# Designing a minibinder against acetyl-CoA carboxylase

The surface this binder covers is mostly β-strand, with uncharged patches of valine, phenylalanine and proline beside aspartates and arginines, and aromatic residues in the adjoining loops. It belongs to acetyl-CoA carboxylase from Paucilactobacillus nenjiangensis, and the sequence used may be a single domain.

Target: MEETVLTKKVEEDSEIILTRLKVLFKPKSQHRYHIDVVNNIYGKSYNFFFDVYHDKKRERSYPLHSIFNYKIEYLEQVLKLVKQETNLSMAFRGFEGQKWTSGKLIQRKDTHDSQSKG

The starting binder has 65 residues and meets the target with two helices.

Starting design: QSLLSIVERMLDIVEPIKEEIRKRMQEVMENGDSAEASELAEIKYKIYELWRFLVDIYYDLKENQ

This is the structural model for those sequences.
């Protein structure tokens, strides 16, 4: 019962992110895109942004959604669902020195580690 | 006064504004005023863009210490 409620909240947060991403994502030549997760230590929230780059400069950063369940394990659950539905690379800002529940350090840019086992 | 402390003060101003908009948005949604909700959403997005601009400067300064 409580697990079902938590799962629905994770699904709702991920759906909001993906729905807004679908509205904003209009692929163009010579543009690059990624999702940036920005830690708000003051407001205790995880903030998802859609970043658009043109000519190696960030042209704009669109807010997607803010998560107010400020637990890293909750963020991981939302990220799992988001990553299932998009191939965009992800970056993490404001997490220096912090770790995933696996014990691995949260890196500023999500690396292309094809040998990752967890 | 350092540049980092100046940016921290700007973030201190923006945070309560974000919370006020969040609360107002909740009230408007509960009242069923869809036109006001759309206007608040646009303001909310602009405030979050401002917040992102400031917090990037904050983290850039911390990384250069």
């Amino acid at each position: 019962m409580e697990e079902t409620v938590l799962t629905k909240k994770v699904e709702e947060d991920s759906e909001i992110i993906l729905t807004r991403l679908k509205v904003l994502f209009k692929p163009k030549s010579q543009h690059r895109y990624h999702i940036d997760v920005v830690n708000n230590i003051y407001g205790k929230s995880y903030n998802f942004f859609f970043d658009v780059y043109h000519d190696k400069k960030r042209e704009r950063s669109y807010p997607l959604h803010s998560i107010f369940n400020y637990k890293i394990e909750y963020l991981e659950q939302v990220l799992k669902l988001v990553k299932q539905e998009t191939n965009l690379s992800m970056a993490f800002r404001g997490f220096e020195g912090q770790k995933w529940t696996s014990g691995k350090l949260i890196q500023r840019k999500d690396t292309h580690d094809s040998q990752s086992k967890g | 006064q350092s540049l980092l402390s100046i940016v921290e003060r700007m973030l201190d101003i923006v945070e309560p504004i974000k919370e006020e908009i969040r609360k107002r948005m909740q009230e408007v949604m509960e009242n069923g005023d869809s036109a006001e909700a759309s206007e608040l959403a646009e303001i909310k997005y602009k405030i979050y863009e401002l917040w992102r601009f400031l917090v990037d400067i904050y983290y850039d300064l911390k990384e250069n210490q």

All structures and binding effects here are computed, and none is measured. Each candidate is made from the best design so far and compared with it. Changes are always to the binder, and are carried forward only where stated.

## Candidate 1: E15→Q / E49→D

Binder E15, in helix 1, hydrogen-bonds to target N40 and rests against Y42. Binder E49, in helix 2, forms a salt bridge with target R60 and touches P63. What happens when the first loses its charge and the second is shortened?

Result: A large predicted loss. Q15 keeps the old contacts and binder K18 gains a hydrogen bond to target N47, but D49 only grazes target S61. The lost salt bridge may matter, though the two changes cannot be separated.

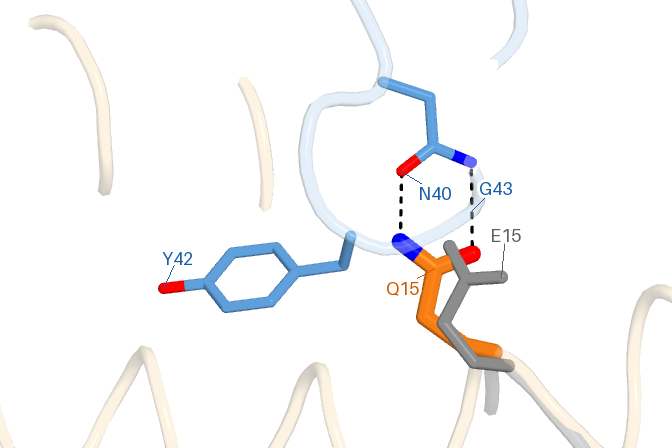
E15→Q near target N40, Y42 and G43, with the old side chain gray, the new one orange and target residues blue. Dashes in these pictures mark polar contacts in a single prediction; the text follows the consensus of the predictions, so the two can differ.

## Candidate 2: R52→D / D56→Y

In helix 2, binder R52 pairs with target D36 and D51, hydrogen-bonds to S61 and lies across V38 and F49. Binder D56 pairs with target R58 and R93. How do an acid and an aromatic ring fare here?

Result: Predicted affinity decreases sharply, and the binder cannot be placed reliably. Together the changes probably dismantle the charge matching in this region.

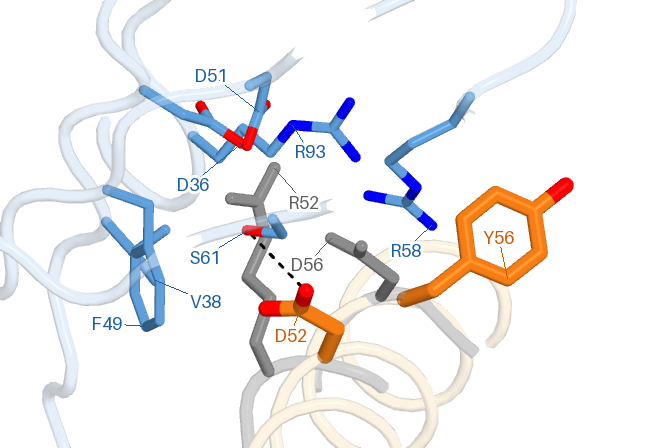
R52→D / D56→Y with target D36, D51, R58 and R93.

## Candidate 3: E63→D

Binder E63, late in helix 2, forms salt bridges with target R93 and R108. Does the acid's length matter?

Result: The candidate is predicted to bind more weakly. D63 keeps the salt bridges but sits near target E96, so repulsion between the acids may be the cost.

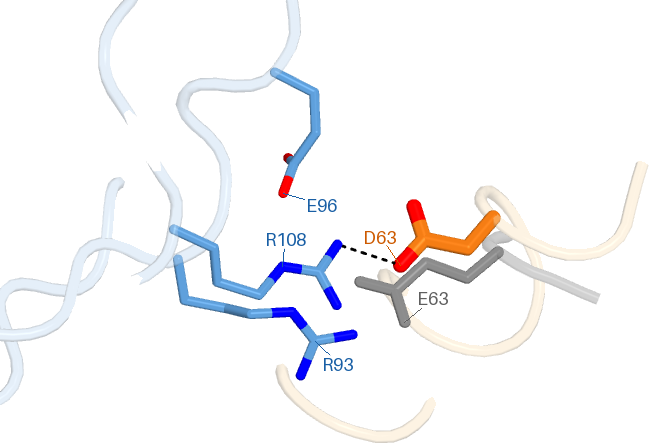
E63→D with target R93, E96 and R108.

## Candidate 4: R22→H / E49→R

Binder R22, in helix 1, leans on target F68, while binder E49 pairs with target R60. What follows from a shorter residue at 22 and a reversed charge at 49?

Result: The pair underperforms in silico. H22 has no lasting contact, and R49 touches target P63 and R60, bringing positive charges together. Either change could be responsible.

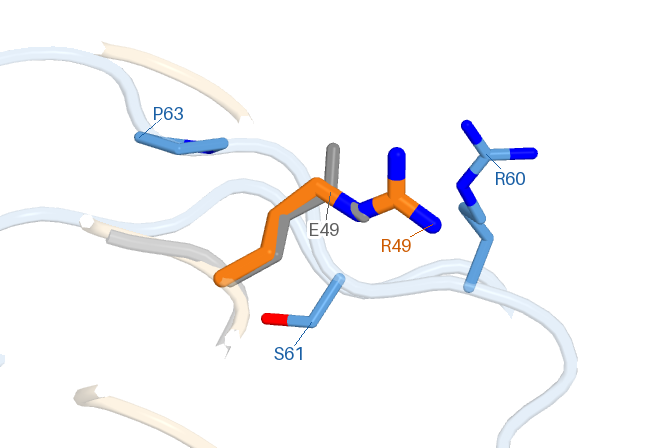
E49→R with target R60, S61 and P63.

## Candidate 5: Y45→F / D60→E

In helix 2, binder Y45 sits against target R20 and P63, and binder D60 pairs with target R93. What does removing a hydroxyl and lengthening an acid do?

Result: The pair is predicted to be very harmful. No dependable binding arrangement emerges, so contacts cannot explain why such conservative changes cost so much.

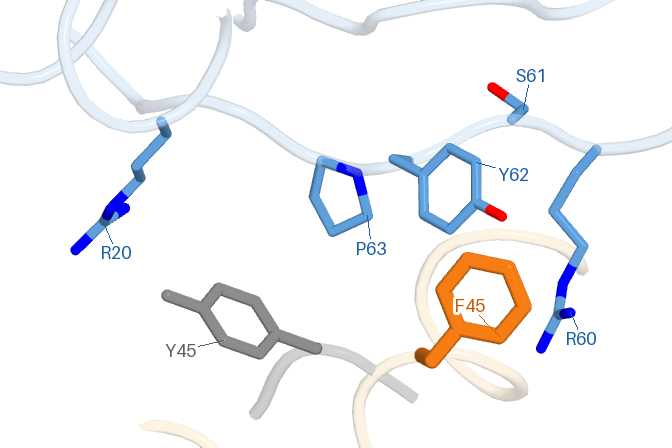
Y45→F with target R20, R60 and P63.

## Candidate 6: K44→R

Binder K44, in helix 2, has no persistent contact with the target. How does arginine compare?

Result: Predicted binding is much weaker. R44 approaches target R20, while binder Y45 loses target R20 and binder E49 loses target P63. Repulsion between the arginines may disturb these neighbours.

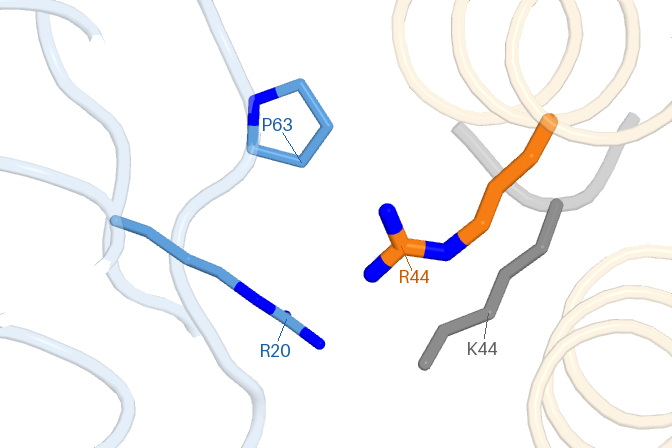
K44→R with target R20 and P63.

## Candidate 7: E15→K

Binder E15 meets target N40 and Y42. Can a long, positive side chain take its place?

Result: Predicted affinity falls steeply. K15 holds no stable contact, although binder Y45 gains a hydrogen bond to target R20. Lysine cannot accept a hydrogen bond, which may be what the asparagine requires.

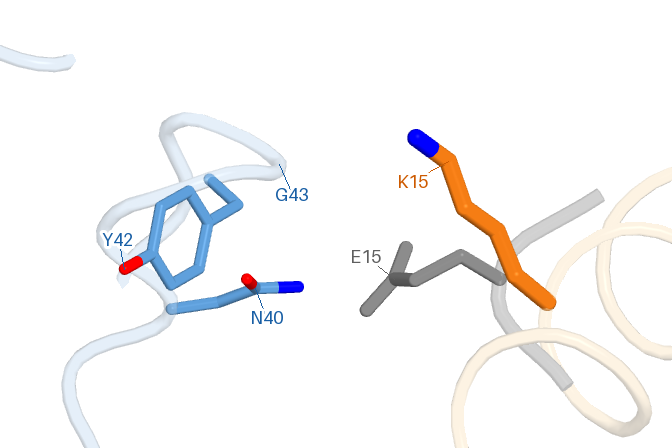
E15→K with target N40, Y42 and G43.

## Candidate 8: L11→Y

Binder L11, in helix 1, only brushes target Y42. What does a larger, aromatic residue do here?

Result: The candidate underperforms badly in silico. Yet Y11 lies against target Y42 and hydrogen-bonds to N40. The contacts do not explain the outcome, a reminder that adding them need not improve a design.

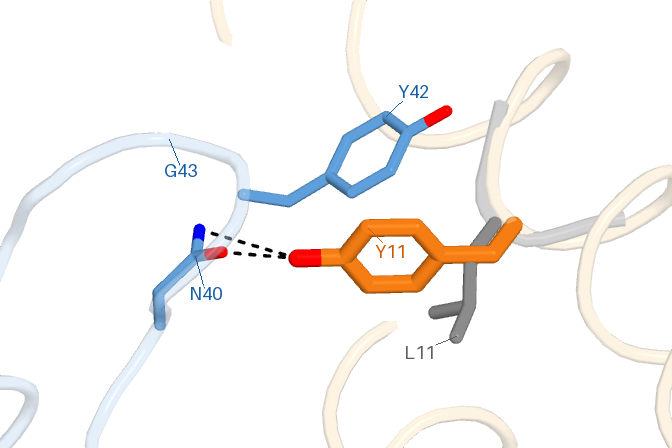
L11→Y with target N40, Y42 and G43.

## Candidate 9: E8→D

Binder E8, early in helix 1, makes faint contact with target Y42. What if it is one carbon shorter?

Result: A predicted loss. D8 no longer touches the target consistently. Shorter reach may contribute, as may aspartate's poorer tendency to form helices.

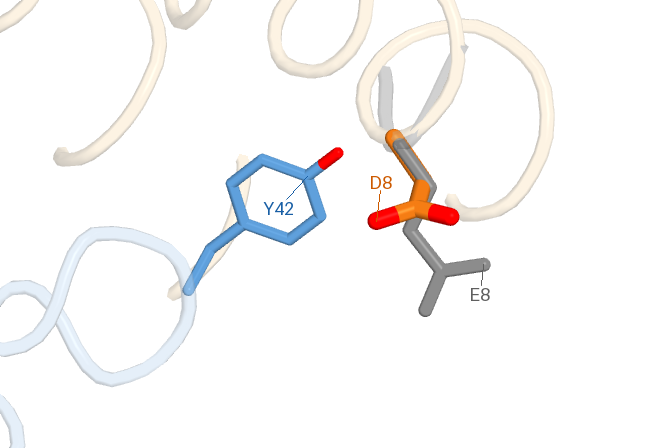
E8→D with target Y42.

## Candidate 10: Y48→L

Binder Y48, in helix 2, rests on target P63. How does a smaller, aliphatic side chain compare?

Result: The candidate is predicted to bind more tightly, and L48 is carried forward. It still touches target P63, so the contacts give no clear reason. Leucine may simply fit the nonpolar proline ring more comfortably.

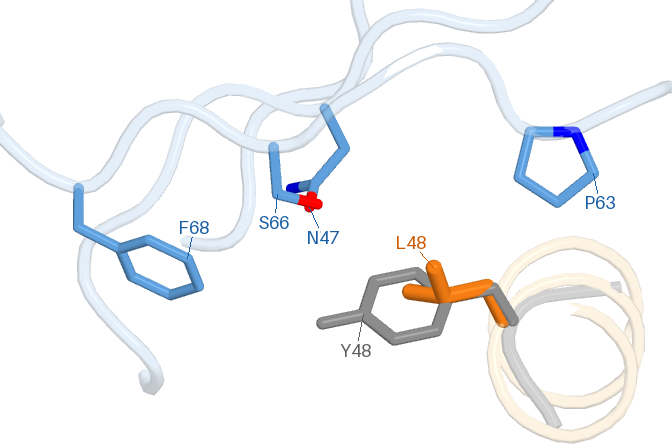
Y48→L with target N47, P63, S66 and F68.

## Candidate 11: E49→P

Binder E49 reaches target R60 and P63 from within helix 2. What is the effect of proline?

Result: The change is predicted to be severely harmful. P49 loses the salt bridge and only skims target P63. Proline also lacks a backbone NH, so it may distort the helix.

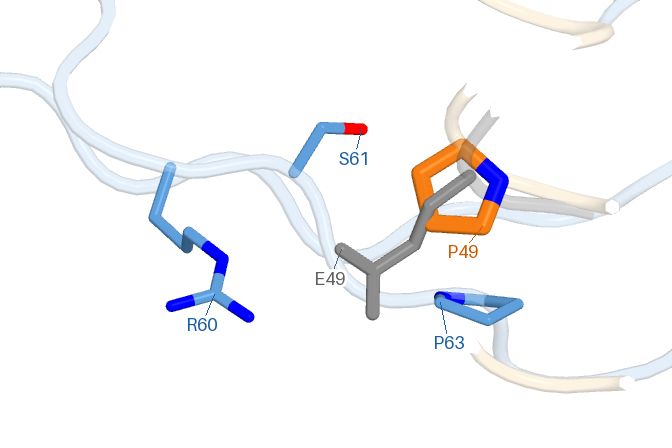
E49→P with target R60, S61 and P63.

## Candidate 12: Y45→W / R52→K

Binder Y45 touches target R20 and P63, and binder R52 pairs with target D36 and D51. How do a larger ring and a different positive group perform?

Result: Predicted affinity decreases. W45 keeps only target P63. K52 retains the salt bridges but lies near target R93. Binder D56 and Y59 lose backbone hydrogen bonds, and binder E63 loses its pairing with target R93. The wider polar network seems disturbed, though neither change can be singled out.

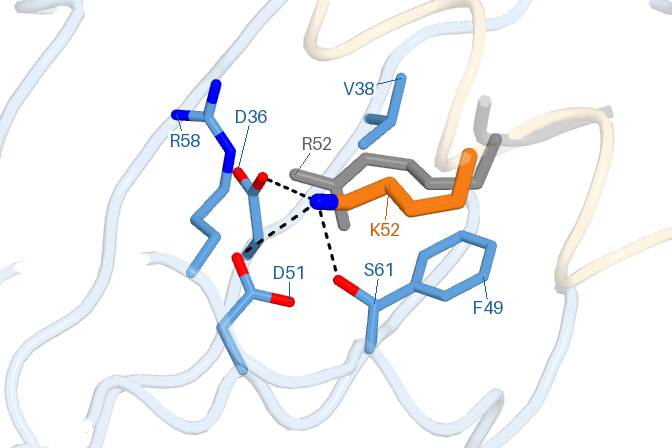
R52→K with target D36, V38, F49 and D51.

## Candidate 13: E15→T

Binder E15 hydrogen-bonds to target N40. Can a short, polar side chain do the same?

Result: The candidate is predicted to bind far more weakly. T15 makes only glancing contact with target N40 and G43, probably because it is too short. A new hydrogen bond from binder K18 to target N47 does not compensate.

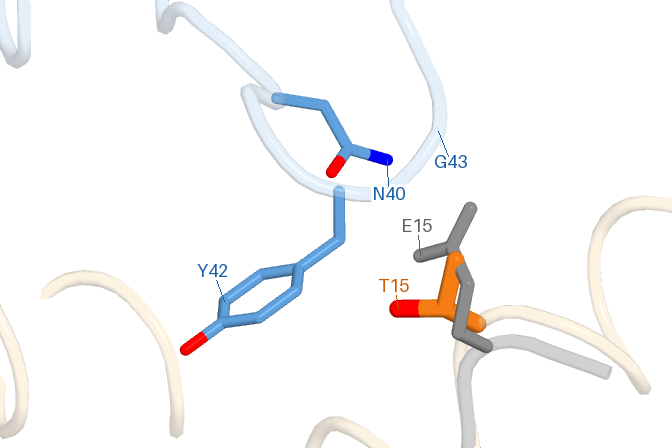
E15→T with target N40, Y42 and G43.

## Candidate 14: E15→T / W51→F

Binder W51, in helix 2, covers target V38, N40, N47 and F49. What happens when a smaller ring there accompanies threonine in place of binder E15, the hydrogen-bond partner of target N40?

Result: A large predicted loss. F51 keeps the same partners, while T15 touches target G43 without bonding to N40. Since E15→T alone gives a large predicted loss, this says little about phenylalanine.

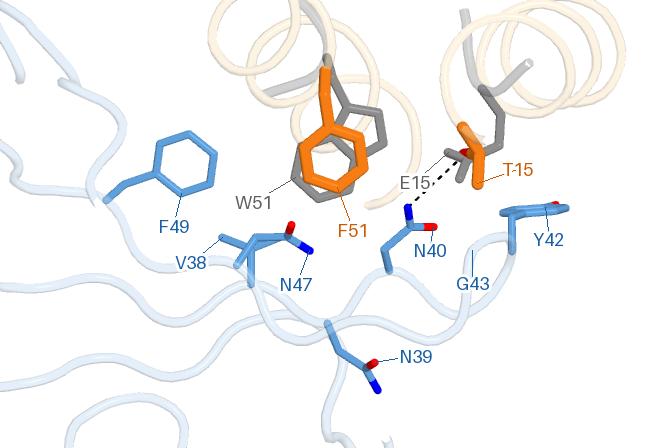
E15→T / W51→F with target V38, N40, N47 and F49.

## Candidate 15: L48→Y / D56→Q

Binder L48 touches target P63, and binder D56 pairs with target R58 and R93. What comes of restoring the tyrosine and swapping the acid for an amide?

Result: Predicted affinity drops greatly. The binder shifts: Y48 now meets target R93, Q56 grazes target F49, S61 and P63, and binder R22 and Y45 lose their partners. The starting design holds its position with Y48, so the missing charge at 56 is the likelier cause of the shift.

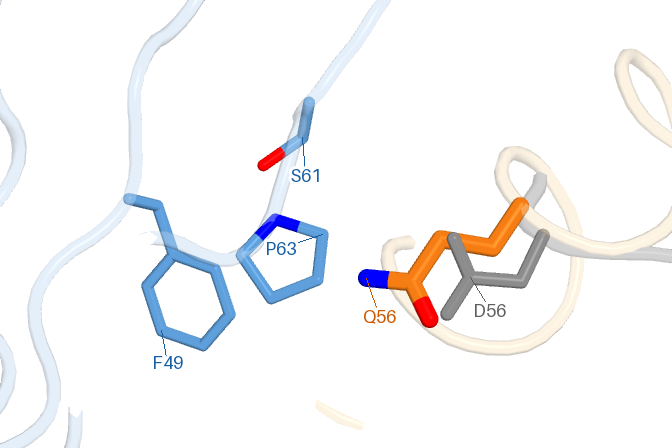
D56→Q with target F49, S61 and P63, the old binder laid onto the new pose.

## Candidate 16: D12→K / L48→M

Binder D12, in helix 1, makes no regular contact, and binder L48 touches target P63. What do longer, flexible side chains do at these positions?

Result: The pair outperforms in silico, and both changes are carried forward. M48 reaches target N47 and F49 as well as P63. K12 lies against target Y42, joined by binder L11 and E8, the latter also hydrogen-bonding to it. Fuller coverage of these patches plausibly helps, but neither change is tested alone.

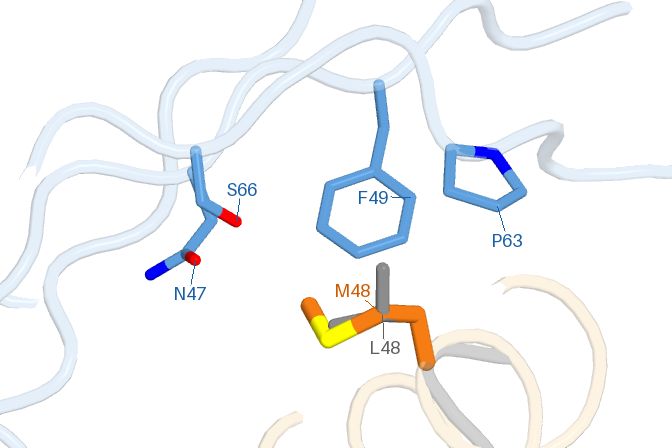
L48→M with target N47, F49, P63 and S66.

## Candidate 17: E15→T

With K12 and M48 in place, binder E15 hydrogen-bonds to target N40 and touches Y42 and G43. How does threonine fare in this setting?

Result: Predicted binding is again much weaker. T15 keeps only target Y42, binder E8 no longer lies against that ring, and binder M48 loses target N47. The added coverage apparently cannot replace the hydrogen bond to target N40.

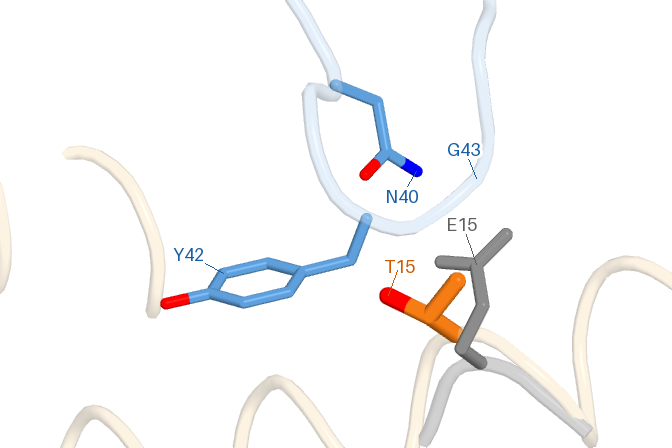
E15→T with target N40, Y42 and G43.

## Candidate 18: Y59→Q

Binder Y59, in helix 2, hydrogen-bonds to the backbone of target N39 and lies over R93 and G94. Can glutamine fill that role?

Result: The change is predicted to be very harmful, leaving the binder's placement uncertain. Glutamine can form hydrogen bonds but probably lacks the reach and flat surface of tyrosine.

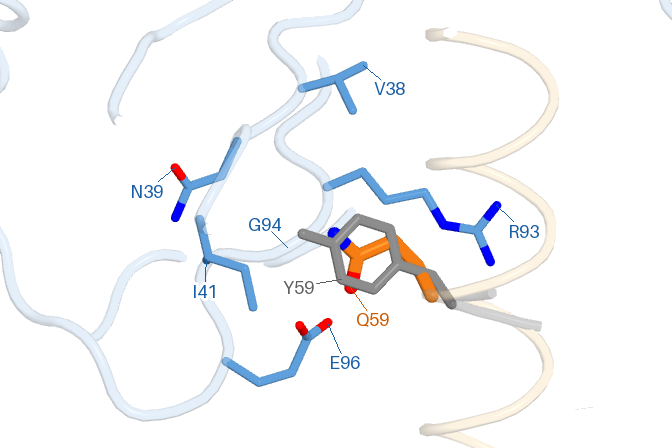
Y59→Q with target N39, R93 and G94, the variant laid onto the earlier design's pose.

## The final design

Candidate 16 is the best overall, differing from the start by D12→K / Y48→M. It is predicted to bind far more tightly than the starting design, and its interface is modelled with confidence.

Final design: QSLLSIVERMLKIVEPIKEEIRKRMQEVMENGDSAEASELAEIKYKIMELWRFLVDIYYDLKENQ

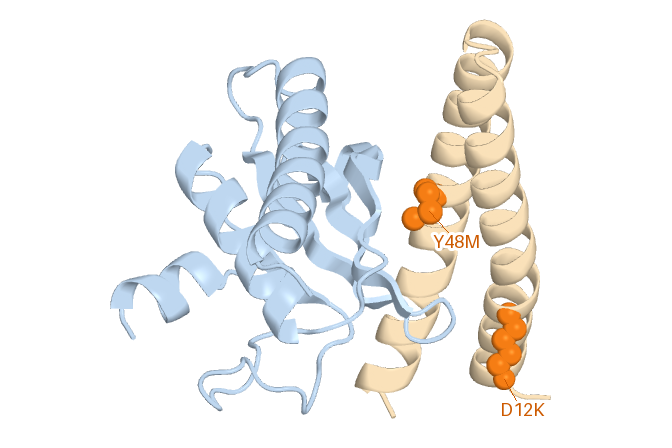
The final complex, with the target pale blue, the binder pale orange and the side chains of D12→K / Y48→M as orange spheres.

## What this target wants from a binder

In helix 1, the predictions favor glutamate at binder 15, reaching target N40, with binder E8, L11 and K12 gathered around target Y42.

In helix 2, they favor an aliphatic residue at binder 48 against target P63: leucine, or methionine as tested alongside K12. They also favor tyrosine at binder 59, spanning target N39, R93 and G94. Binder W51 covers target V38 and F49, and binder Y45 and R22 meet target R20 and F68 respectively, though none of these binder residues is changed alone.

Charges are best kept matched: binder R52 with target D36 and D51, binder E49 with target R60, binder D56 with target R58 and R93, binder D60 with target R93, and binder E63 with target R93 and R108. The evidence for 52, 56 and 60 comes only from paired changes.

The predictions argue against shortening the glutamates at binder 8 and 63, and against lysine or threonine at 15, tyrosine at 11, arginine at 44, proline at 49 and glutamine at 59.